The target was acetyltransferase EV102420_07_00440.

Target sequence: MEIRVFRQADFEEVITLWERCDLLRPWNDPEMDIERKLNHDVSLFLVAEVGGEVVGTVMGGYDGHRGSAYYLGVHPEFRGRGIANALLNRLEKKLIARGCPKINIQVREENDLVLGMYERLGYEHADVINLGKRLIEDEEY

Starting minibinder sequence: GVMRMIQEGDETLQQLLQLNAKIRQQGGATDEEFEEFARLLERLERQAERLEKEVEANYPDDEDARDALTVHQSEAQLFQMSMKKWDKARQ

All structures were computed models of the binder with its target, and all binding outcomes were predictions drawn from them, not measurements.

The predicted affinity of the Q77->E variant, set against the starting sequence, came out ahead. On binder helix 3, both glutamine and glutamate rested against target Q8, while binder S74 lost its hydrogen bond to the backbone of target F6. These contacts did not explain the gain. The design became the parent sequence.

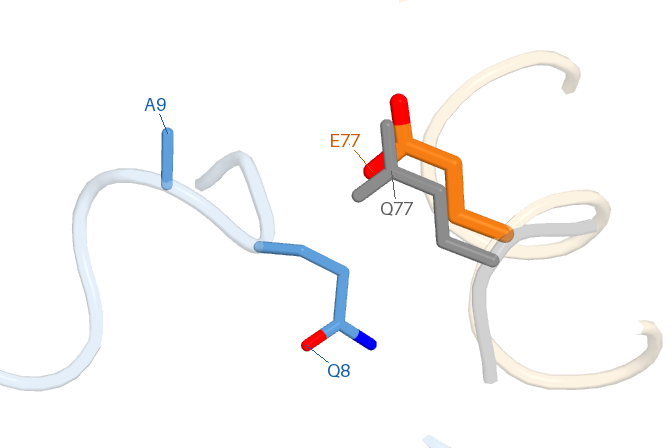
Q77->E near target Q8 and A9, with the old side chain in gray, the new one in orange and target residues in blue. The close-ups each come from a single predicted structure, whose polar contacts are dashed; the text goes by what most predictions agree on, which may be fewer bonds.

For E75->R, the computed verdict was a large loss. E75, on binder helix 3, had lain against target V42, and with arginine the binder could not be placed reliably. The longer side chain, the reversed charge or both may have been responsible.

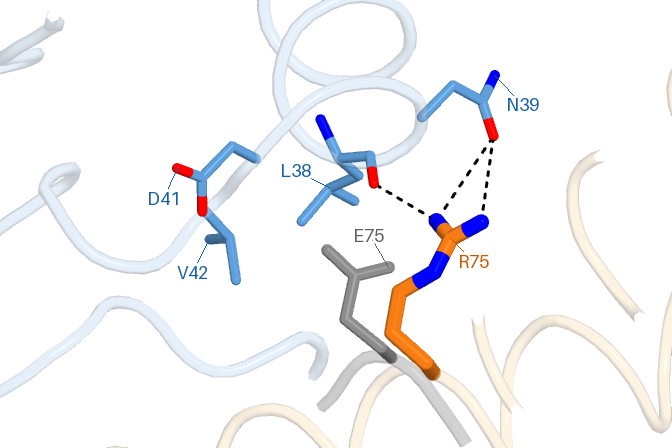
E75->R beside target L38, N39, D41 and V42.

L17->Y was likely a major setback. L17, on binder helix 1, had only grazed target L38, N39 and H40, yet the tyrosine design had no well-defined binding mode. Such light contacts did not account for the loss, although the ring may have needed more room than was available.

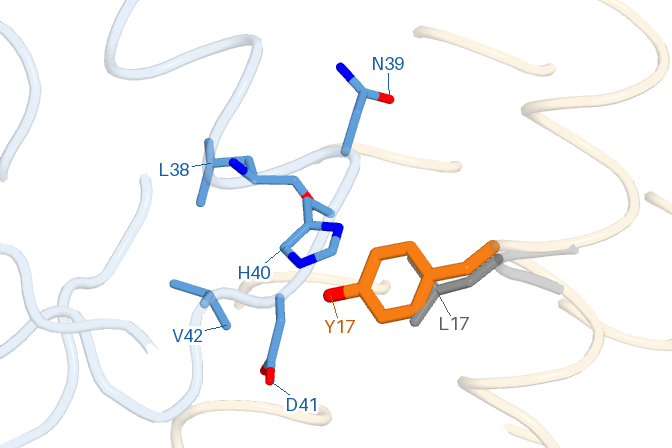
L17->Y, overlaid on the parent pose, with target L38, N39 and H40.

After V71->W, the predicted affinity for the target was much lower. V71, on binder helix 3, had nestled against target V5, V42 and S43, whereas tryptophan yielded no dependable complex. A site fitted by valine probably could not hold the bulky indole.

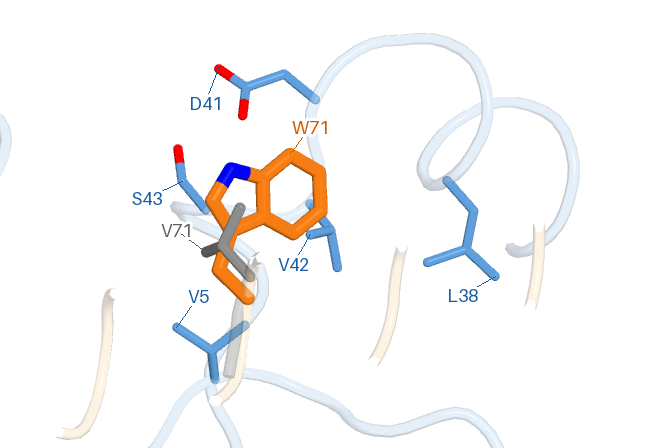
V71->W, superimposed on the parent pose, with target V5, V42 and S43.

The modeled affinity of the L78->E variant came out far behind that of the parent sequence. L78, on binder helix 3, had packed against target L38 and N39, and glutamate left the binder's placement uncertain. Shielding a carboxylate from water beside target L38 would plausibly be costly.

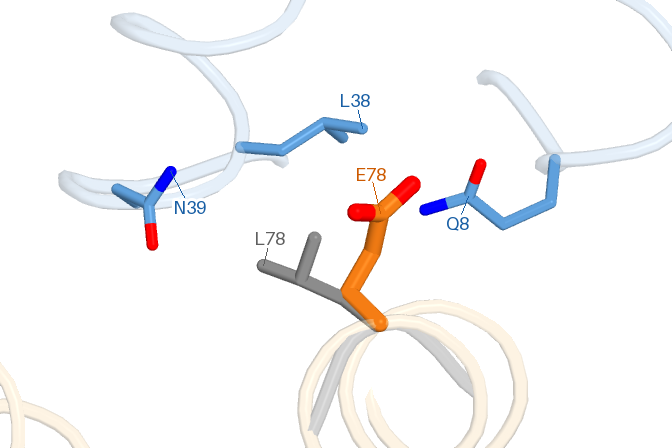
L78->E, laid onto the parent pose, with target Q8, L38 and N39.

The prediction for R24->S was a heavy loss. From binder helix 1, R24 had formed a salt bridge with target E35 and leaned on target N39. The serine design gave no convincing complex, presumably because serine had neither the reach nor the charge for those contacts.

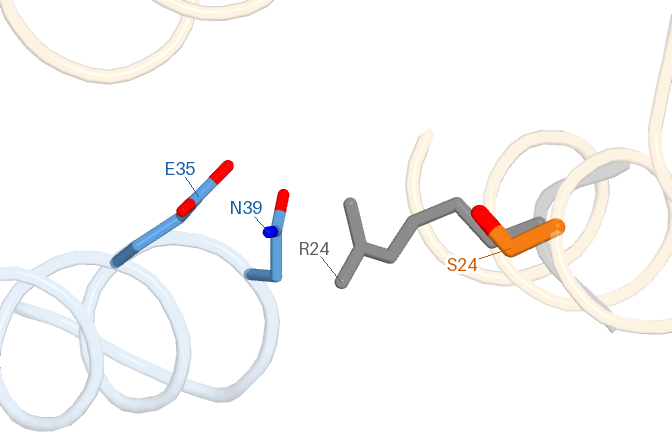
R24->S with target E35 and N39.

E63->L was likely a severe setback. E63, on binder helix 3, had lain along target R90 and formed a salt bridge with it. No reliable arrangement emerged with leucine, which is similar in size but uncharged, suggesting that the charge pairing mattered.

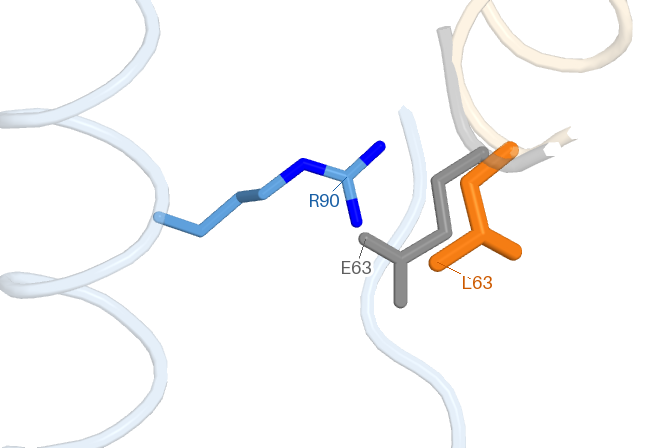
E63->L next to target R90.

After S74->T, the expected affinity was much higher. S74, on binder helix 3, had merely brushed target F6, R7, Q8 and L38. Threonine hydrogen-bonded to the F6 backbone and packed against R7. Its added methyl group probably supplied contact surface and helped hold the hydroxyl toward the backbone. The swap joined Q77->E in the parent sequence.

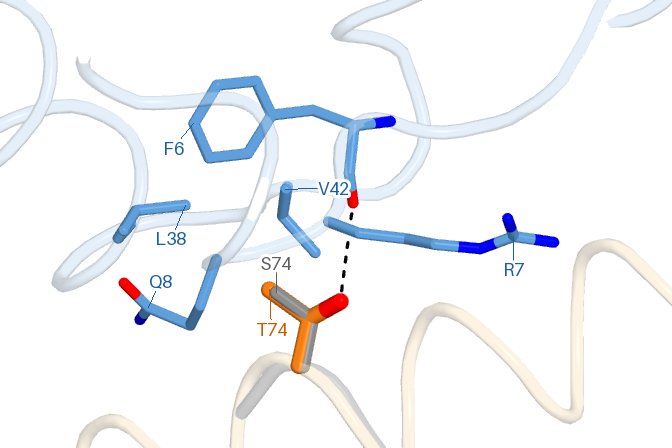
S74->T among target F6, R7, Q8 and L38.

Set against this new parent, the N20->T variant fell far behind in predicted affinity. N20, on binder helix 1, had hydrogen-bonded to target N39, which threonine scarcely reached. Binder R24 also lost its packing against N39, and binder E75 its hydrogen bond to the backbone of target V42. Threonine was probably too short to replace the amide.

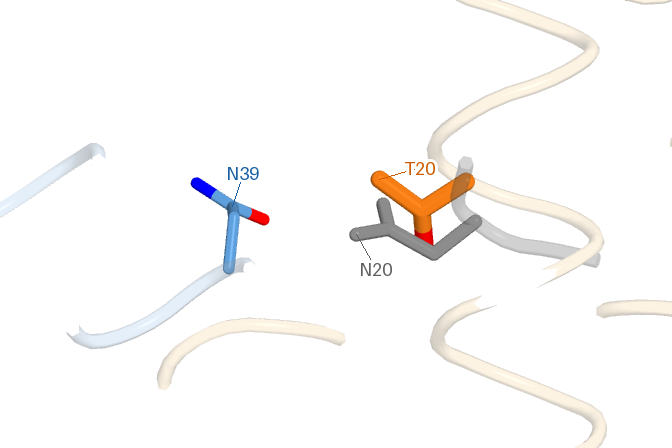
N20->T beside target N39.

For L78->N, the computed verdict was about neutral. Asparagine kept leucine's contact with target L38 and replaced its packing against target N39 with a hydrogen bond. Binder L17 gained packing against N39 as binder R24 lost it, and binder E75 lost its bond to the target V42 backbone. These changes may have offset one another, and the parent kept leucine.

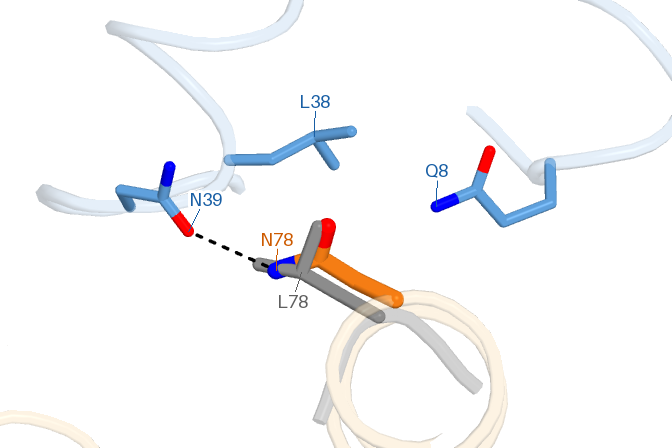
L78->N with target Q8, L38 and N39.

E75->M was likely a setback. Glutamate had both packed against target V42 and hydrogen-bonded to its backbone. Methionine touched target L38 as well as V42 but lacked that bond, and binder L78 lost its packing against target N39. The extra nonpolar contact apparently did not make up for removing the carboxylate.

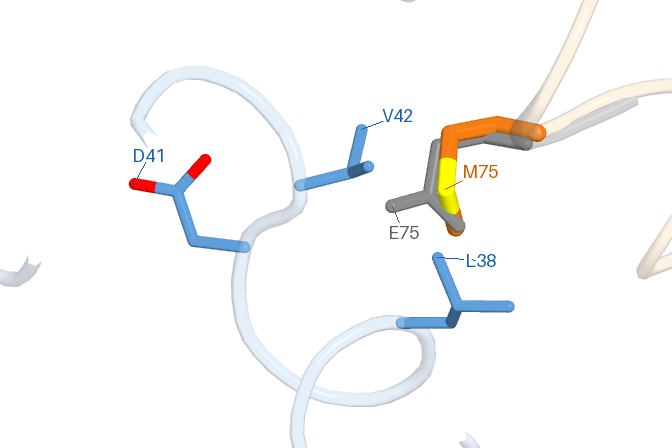
E75->M near target L38, D41 and V42.

After R66->E, the modeled affinity was lower. R66, on binder helix 3, had formed a salt bridge with target E2 while sitting near the positive charge of target R7. Glutamate instead put a negative charge beside E2. Turning that attraction into repulsion seemed to outweigh any relief near R7.

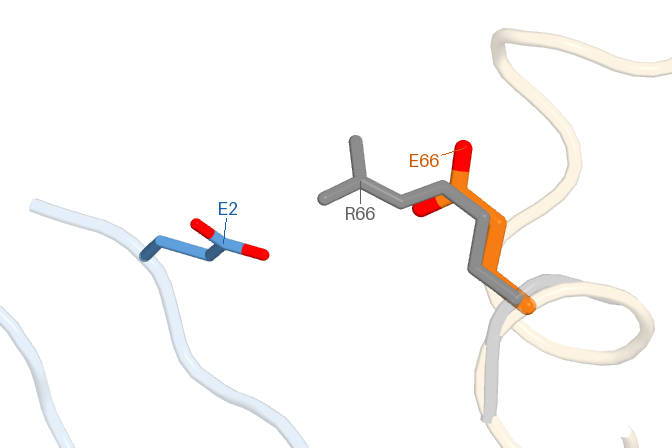
R66->E opposite target E2.

The predicted affinity of the E75->W variant came out far behind that of the parent sequence. Where glutamate had engaged target V42 through packing and a backbone hydrogen bond, tryptophan produced no trustworthy complex. Together with the arginine and methionine designs, this suggested that the site preferred glutamate and tolerated the largest side chains least.

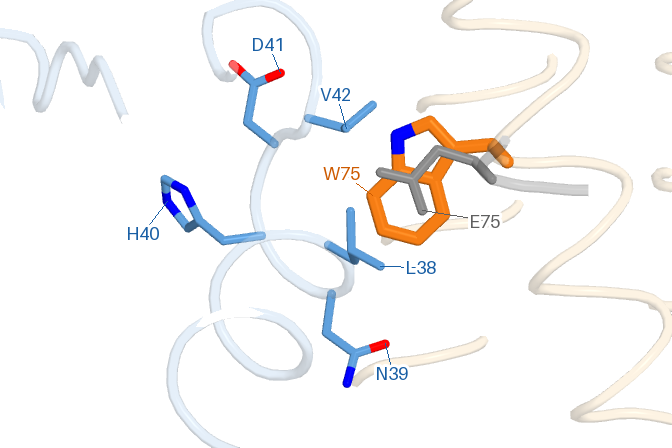
E75->W alongside target L38, N39, H40, D41 and V42.

The computed result of T74->N was a large loss. Asparagine retained threonine's hydrogen bond to the target F6 backbone and its contact with target R7, and added a bond to the backbone of target Q8. Binder E75 lost its bond to the target V42 backbone. The contacts did not readily explain so large a drop, but threonine's compact, branched shape may have fitted better.

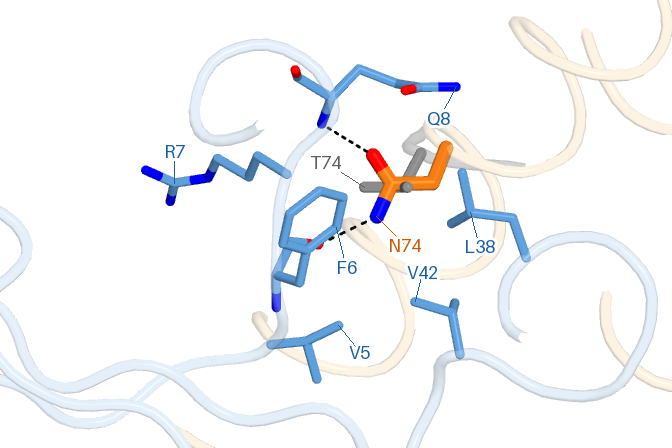
T74->N with target F6, R7, Q8 and V42.

L78->M was likely a wash. Methionine lay against target L38 and N39 just as leucine had, consistent with one medium-sized nonpolar side chain standing in for another. The swap was not carried forward.

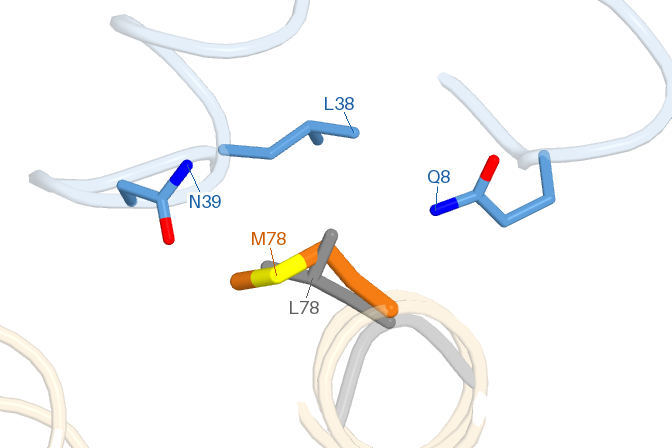
L78->M near target Q8, L38 and N39.

After L78->H, the predicted affinity was higher. Histidine kept the packing against target L38 and hydrogen-bonded to target N39. Elsewhere, binder T74 settled against target F6, binder E75 met target L38 but lost its bond to the target V42 backbone, and binder K85 formed a salt bridge with target E35. Asparagine had made the same direct contacts without a gain, so the benefit may have come from the ring's fit or these surrounding adjustments. The swap entered the parent sequence.

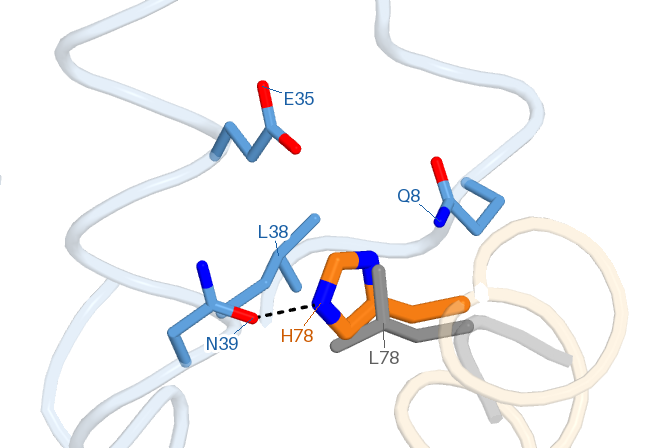
L78->H with target Q8, E35, L38 and N39.

The modeled affinity of the T74->N variant, now made in the H78 parent, came out far behind. Asparagine bonded to the backbone at target F6 and Q8 and touched target R7, but lacked threonine's packing against F6, while binder L17 gained contact with target H40. The loss in both backgrounds suggested that shape mattered more here than additional hydrogen bonding.

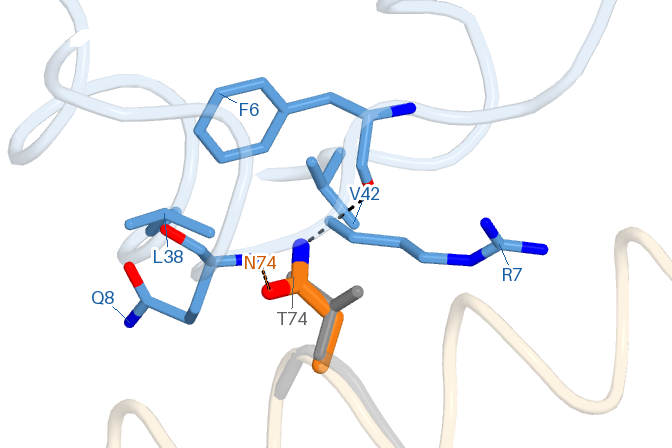
T74->N in the H78 background, with target F6, R7, Q8 and L38.

The best design overall was S74->T + Q77->E + L78->H. Its interface was modeled with confidence, and it was predicted to bind far better than the starting sequence.

Final sequence: GVMRMIQEGDETLQQLLQLNAKIRQQGGATDEEFEEFARLLERLERQAERLEKEVEANYPDDEDARDALTVHQTEAEHFQMSMKKWDKARQ

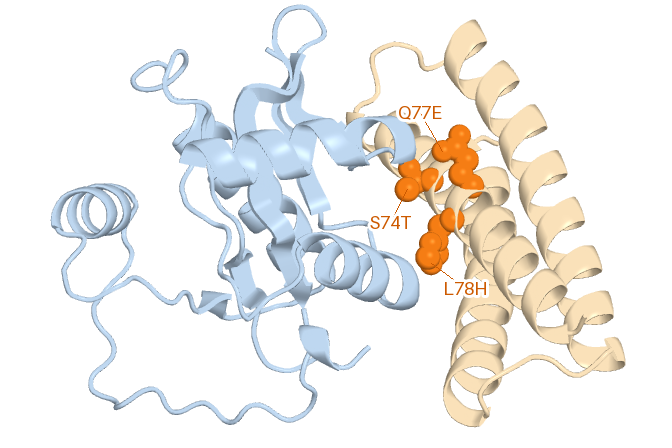
The whole final complex, with the target in pale blue, the binder in pale orange and the side chains that differ from the start as orange spheres.

The predictions favored an interface carried by binder helix 3 with support from helix 1. At its center they favored compact, branched side chains: valine at binder position 71 against target V5, V42 and S43, and threonine at 74 against target F6 and R7. Binder position 78 suited an uncharged residue able to pack against target L38, with histidine, which also bonded to target N39, ahead of leucine, methionine and asparagine. Glutamate was preferred at binder positions 75 and 77, beside target V42 and Q8 respectively, and asparagine at 20 for its hydrogen bond to target N39.

Around this center, the predictions favored complementary charges, pairing binder E63 with target R90, binder R66 with target E2, and binder R24 with target E35. Binder D67 paired with target R90 and K94, binder K85 paired with target E35, and binder T70 rested on target V5 and R7, although none of these was varied. The changes to avoid in the binder, as modeled, were bulky aromatics at 17, 71 or 75, arginine or methionine at 75, glutamate at 66 or 78, serine or asparagine at 74, threonine at 20, and removal of the charge at 24 or 63.